# Editing a helical minibinder against elongation factor 1-beta

The target is elongation factor 1-beta, a nucleotide exchange factor in protein synthesis. The sequence used here may represent just one domain of it.

Target sequence: MRFYWAIKLLEGMSMGKHFVLAITDVMPEGVLSDDEMEELKAKLEEALKPLDTVIEVCKFEPVAFGLKKFKMRLKIPEELEGGTQPVEDALEAVDGIQRAEIGMVSRI

Starting binder, 91 residues: VSKEIIELLEYIYEQLKIIFDALEHGHPSPEERSHLYSLADANEVAAYQLFEKITGKGEIYRKIFKKLPRREKLIKLIPLVKKTIENAKNN

The site lies mostly on the target's strands, which supply acidic D25 and E101, basic K69 and R99, polar Q98, and nonpolar M27, V63, A64 and L67. Loops add E29 and F65. The binder meets this surface mainly with helix 2, flanked by helices 1, 3 and 4.

Nothing here is measured in a lab: all structures and outcomes are computed. Each mutant carries one edit and is compared with the template, the best design up to that point.

## I5K

I5, in the binder's helix 1, has no steady contact with the target. With lysine in its place, engagement will likely be enhanced, and this mutant becomes the template.

K5 makes no steady contact either, although binder L8 now packs against target F65. Helix 1 may settle a little differently, but the contacts offer no direct explanation for the gain.

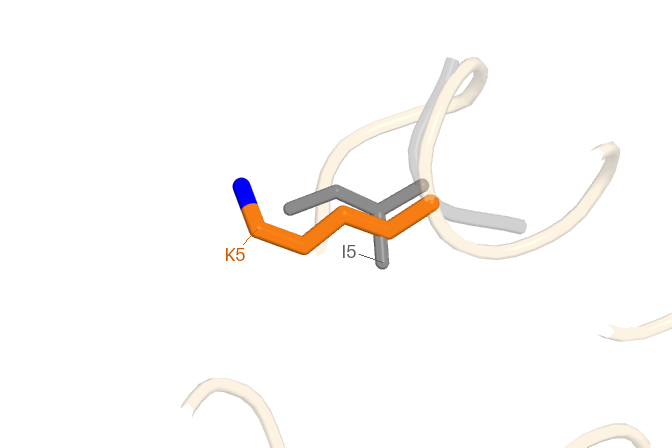
The I5K edit, with no target residue near enough to draw; close-ups show the old side chain in gray, the new one in orange and target residues in blue. Dashes in these pictures mark polar contacts in a single prediction; the text follows the consensus of the predictions, so the two can differ.

## S38W

Binder S38, in helix 2, rests against target K69 and hydrogen bonds to it. Tryptophan here is predicted to make a far poorer binder, and serine stays.

The mutant cannot be placed on the target with confidence. A large indole probably does not fit where the serine sits, and it also removes the hydroxyl that can pair with the lysine.

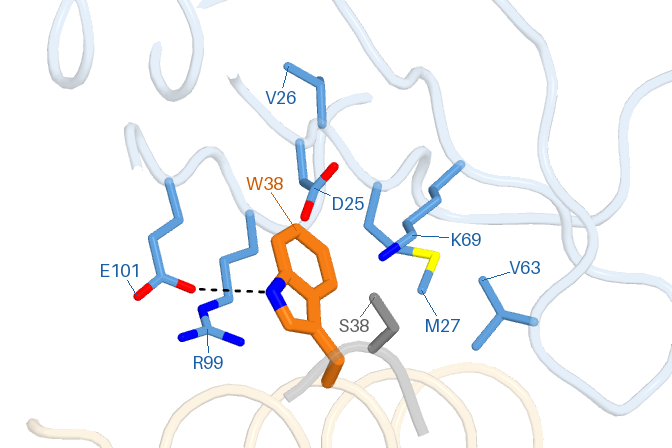
The S38W edit with nearby target residues, including D25, M27, V63 and K69.

## Y37R

Binder Y37, also in helix 2, lies against target E101. The arginine mutant's computed binding is judged better than the template's, so Y37R is carried forward alongside I5K.

R37 only grazes E101, while binder V45 gains packing against target E29 and binder D41 comes close to the like-charged E101. With so little direct contact, the benefit may come from placing a positive charge near these acidic groups.

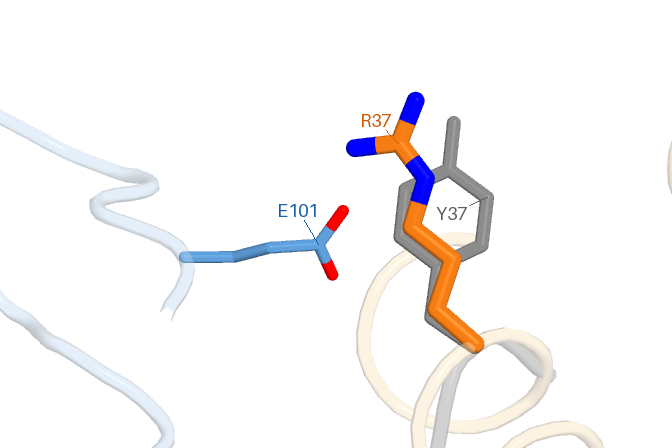
The Y37R edit beside target E101.

## R62E

From helix 3, binder R62 packs against target E29 and forms a salt bridge with it. If the binder takes on glutamate here, its engagement will likely be severely impaired. The edit is dropped.

No reliable bound arrangement emerges. Reversing the charge replaces an attractive pair with two facing carboxylates, and their repulsion is the likely cause.

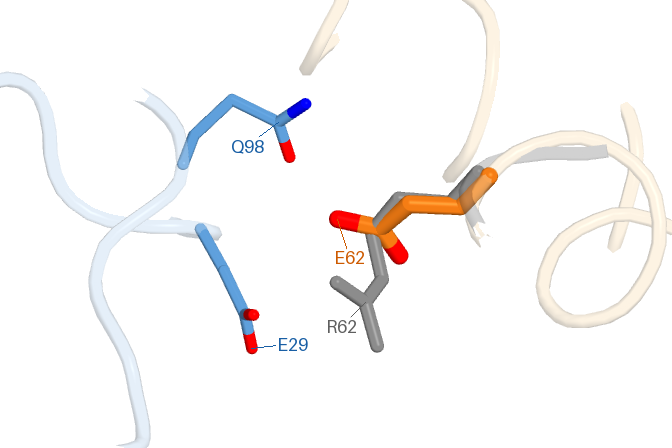
The R62E mutant laid onto the template's pose, with target E29 and Q98.

## I12M

Binder I12, in helix 1, packs against target F65. Methionine is predicted to leave binding about the same, so the template keeps isoleucine.

M12 touches the same ring. Both side chains are nonpolar and similar in size, which suggests that this contact needs a greasy surface more than an exact shape.

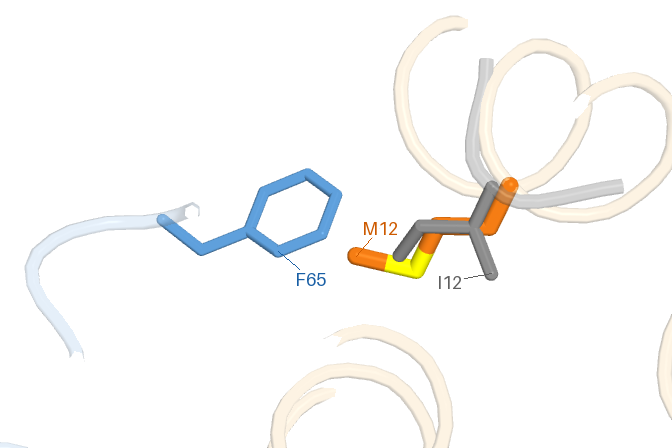
The I12M edit beside target F65.

## D41M

Binder D41, in the middle of helix 2, contacts target M27 and R99 and sits near the like-charged E101. The methionine mutant's modelled binding comes out worse, and it is set aside.

M41 packs against all three residues. Binder S38 and R62 gain hydrogen bonds to target D25 and Q98, respectively, and binder R70 shifts its packing from target R99 to E101. These additions apparently do not make up for removing a negative charge beside R99.

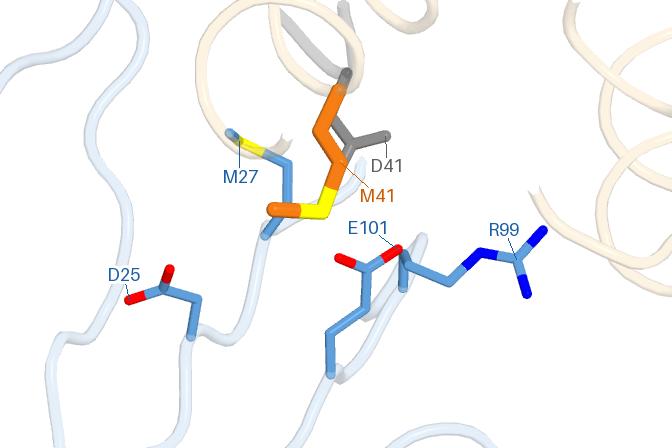
The D41M edit with target D25, M27, R99 and E101.

## A46W

Binder A46, farther along helix 2, touches target F65. With tryptophan here, engagement is expected to be greatly weakened, and alanine is retained.

The prediction gives no dependable position for the binder. Two aromatic rings can stack well, but the target's ring already lies against the alanine's methyl group, so there is probably no space for more bulk.

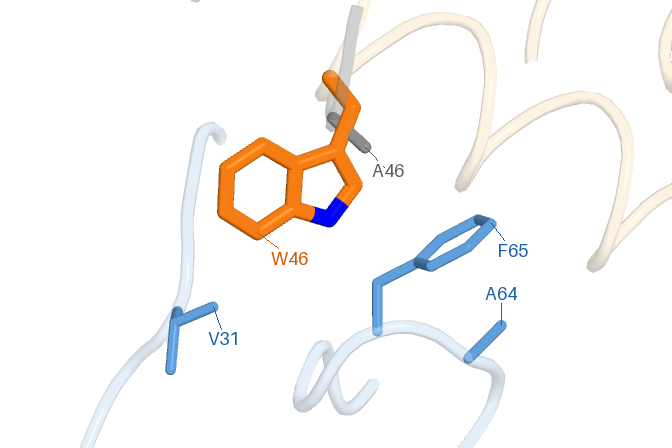
The A46W edit with target V31, A64 and F65.

## D41Q

This edit puts glutamine in place of binder D41, the aspartate lying against target M27 and R99 and close to E101. It is predicted to leave a much poorer binder and is not kept.

Q41 holds both packing contacts and hydrogen bonds to E101. Binder V45 loses target E29, and binder R70 again moves from target R99 to E101. Methionine and glutamine are both neutral and longer than aspartate, so the position seems to prefer a short acid, even with E101 nearby. The contacts do not clearly explain why glutamine costs more.

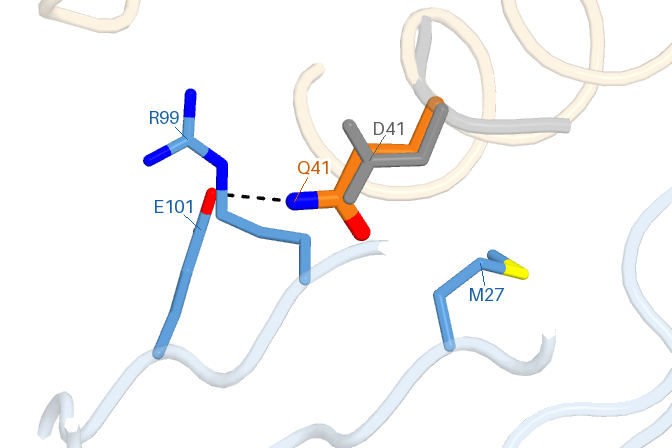
The D41Q edit with target M27, R99 and E101.

## V45N

Binder V45, in helix 2, nestles against target E29, L67 and Q98. The asparagine mutant's computed binding is judged far worse, so the template is unchanged.

The binder no longer has a well-defined placement. Asparagine is close to valine in size, but its amide is costly to strip of water and probably suits L67 and the carbon portions of E29 and Q98 poorly.

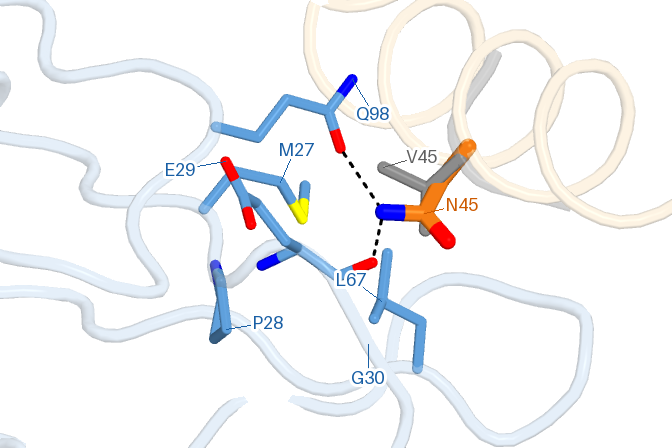
The V45N edit with surrounding target residues, including M27, E29, L67 and Q98.

## K73Y

Binder K73, in helix 4, holds its positive charge close to that of target R99. If the binder takes on tyrosine here, its engagement will likely be greatly enhanced. K73Y joins I5K and Y37R in the template.

Y73 packs against R99. Binder E44 gives up a hydrogen bond to target Q98 for packing and a salt bridge with R99, and binder R37 now forms a salt bridge with target E101. Two other like-charge approaches disappear: binder D41 to target E101, and binder R70 to target R99.

The edit plausibly helps twice, removing repulsion and offering the arginine an aromatic surface. This one mutant cannot separate the two effects.

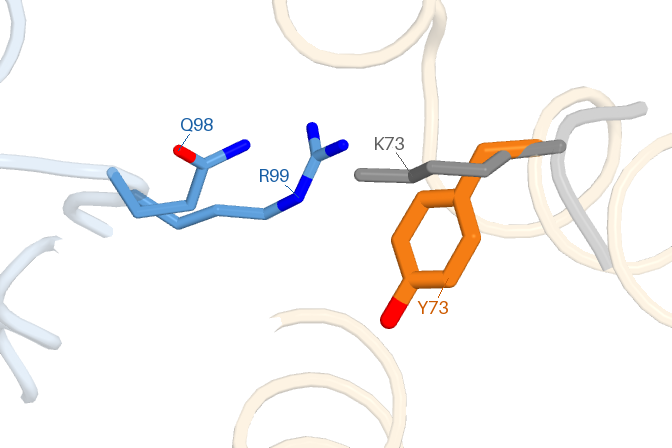
The K73Y edit with target Q98 and R99.

## A42N

Binder A42, in helix 2, sits against target V63. Asparagine is predicted to make a poorer binder, and the edit is discarded.

N42 keeps that contact and adds a hydrogen bond to target K69. However, binder Y11 and I12 come away from target F65, and binder S38 packs on target D25 instead of K69. The larger side chain seems to shift the binder at a cost that new hydrogen bonding does not repay.

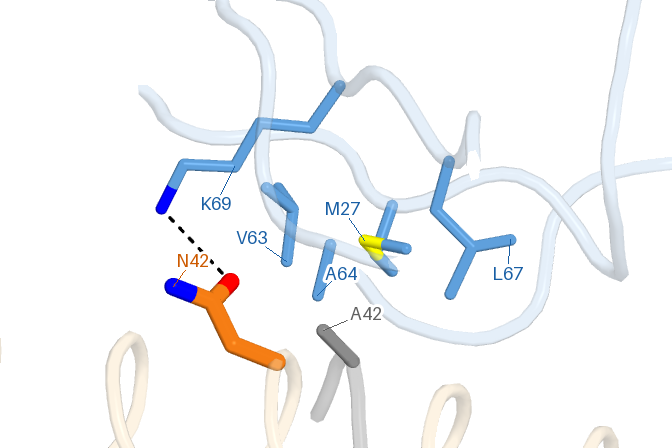
The A42N edit with target M27, V63, A64, L67 and K69.

## A46L

Leucine replaces binder A46, the helix 2 alanine that touches target F65. Modelled binding is judged much worse than the template's, and alanine stays.

L46 still contacts the ring, but binder I12 no longer does. Taken with the tryptophan mutant, this suggests that being nonpolar is not enough. A small residue at 46 probably lets the target's phenylalanine reach helices 1 and 2 together.

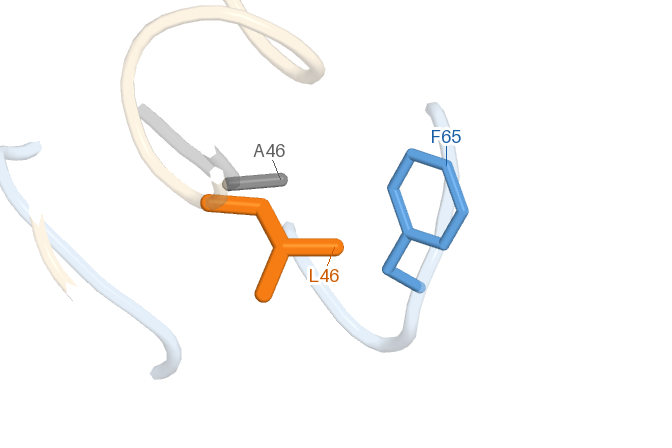
The A46L edit beside target F65.

## R62K

In the current template, binder R62 packs against target E29 and Q98, with a salt bridge to the first and a hydrogen bond to the second. With lysine, engagement will likely be impaired, so arginine remains.

K62 preserves the packing and salt bridge with E29 but has no contact with Q98. Keeping the positive charge costs less than reversing it did, yet arginine's broad guanidinium group appears better able to serve both partners.

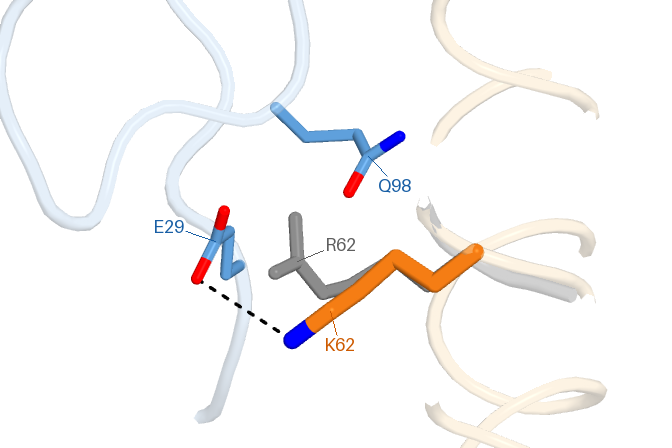
The R62K edit with target E29 and Q98.

## V45Y

Tyrosine takes the place of binder V45, which fits against target E29, L67 and Q98. The edit is predicted to leave a far poorer binder and is not adopted.

Y45 keeps E29 and L67 and reaches target G30 and V31, but loses Q98. New contacts appear elsewhere, including binder P30 against target M104. Meanwhile binder L8 and I12 leave target F65, and binder A42 leaves target V63. The ring probably forces the binder to reseat. With asparagine also disfavored, this spot seems to need a side chain both compact and nonpolar.

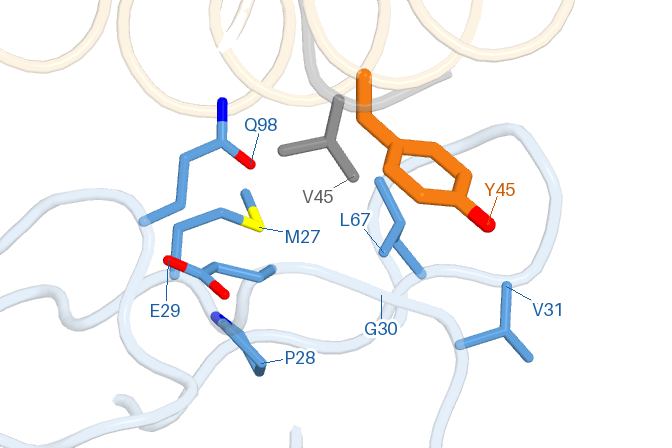
The V45Y edit with nearby target residues, including E29, G30, V31, L67 and Q98.

## E44N

Binder E44, in helix 2, packs against target R99 and forms a salt bridge with it. The asparagine mutant's computed binding is judged worse, and glutamate is kept.

N44 merely brushes target Q98. R99 also loses its packing with binder D41 and its backbone hydrogen bond with the binder's own F65, and comes near the like-charged binder R70. The glutamate's charge and reach may hold R99 where several other contacts can form.

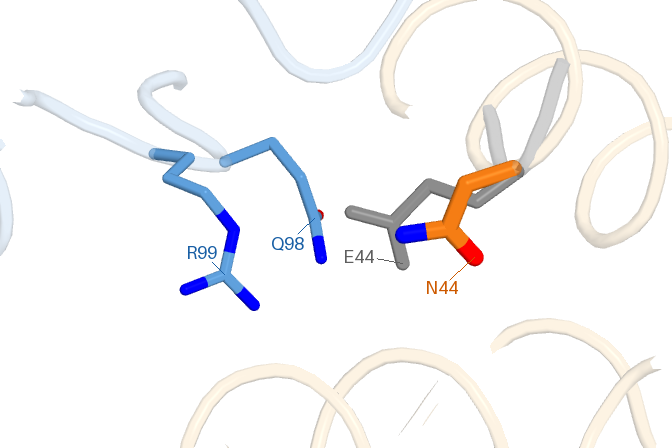
The E44N edit with target Q98 and R99.

## F65L

The binder's F65, in helix 3, hydrogen bonds through its backbone to target R99. If it becomes leucine, engagement will likely be preserved. With no clear gain, the template stands.

L65 makes the same bond, although binder E44 no longer packs against R99. A main-chain contact does not require the ring, which probably explains the tolerance.

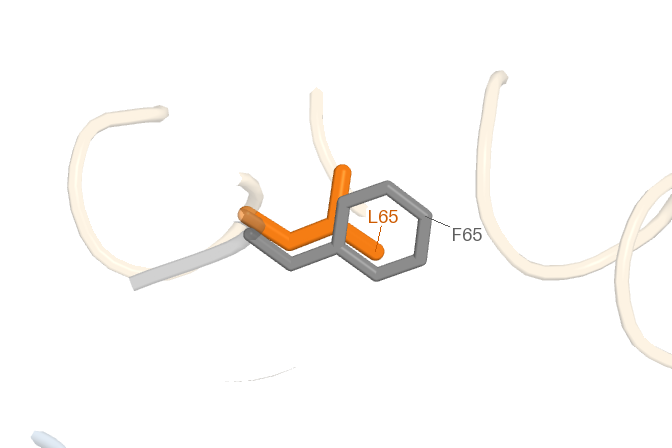
The binder's F65L edit, with no target residue near enough to draw.

## A42M

Methionine replaces binder A42, the helix 2 alanine against target V63. It is predicted to give a poorer binder and is not carried forward.

M42 still touches V63, but binder D41 loses its salt bridge with target R99, and binder N43 leaves target F65. As with asparagine, binder S38 trades packing on target K69 for D25, and binder V45 picks up target M27. Similar shifts from a polar and a nonpolar replacement point to size as the problem.

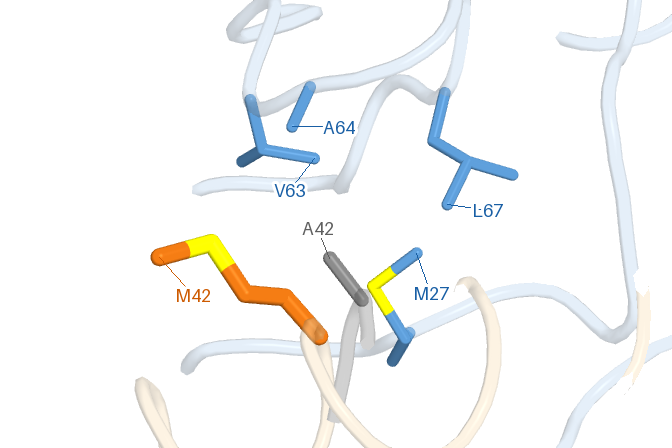
The A42M edit with target M27, V63, A64 and L67.

## The design with I5K, Y37R and K73Y

The best design overall carries these three edits. It has a confidently modelled interface and is predicted to bind far better than the starting design.

Final sequence: VSKEKIELLEYIYEQLKIIFDALEHGHPSPEERSHLRSLADANEVAAYQLFEKITGKGEIYRKIFKKLPRREYLIKLIPLVKKTIENAKNN

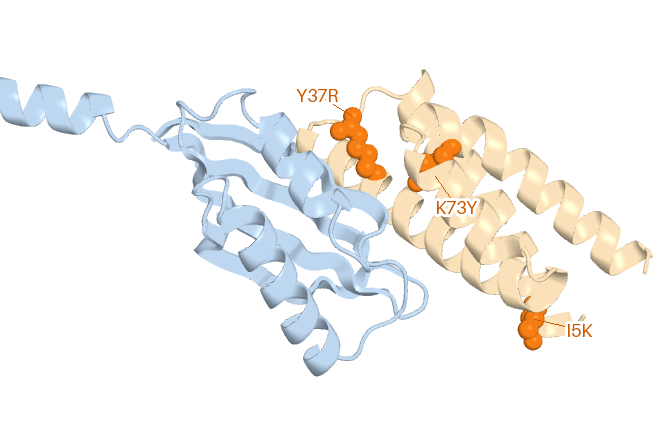
The whole final complex, with the target in pale blue, the binder in pale orange and the side chains that differ from the start as orange spheres.

## What the target wants

The predictions favor small side chains where helix 2 meets the target closely: serine at binder position 38 against target K69, alanine at 42 against V63, valine at 45 against E29, L67 and Q98, and alanine at 46 against F65. Target F65 is also covered by binder L8, Y11, I12 and N43, with methionine tolerated at 12.

Around this core, they favor complementary charge. Target R99 is best met by binder acids at 41 and 44 and tyrosine at 73, plus backbone hydrogen bonds from 65 and 68. Arginine at binder position 62 spans target E29 and Q98, and arginine at 37 joins binder R70 in pairing with target E101. Lysine at binder position 5 is favored for unclear reasons.

The edits to avoid, by these predictions, add bulk at binder positions 38, 42, 45 or 46, put a polar amide at 45, neutralize 41 or 44, or replace the arginine at 62. A lysine at 73, facing target R99, is also disfavored. Extra contacts alone are a poor guide, since several mutants gain them while disturbing existing ones and are predicted to bind less well.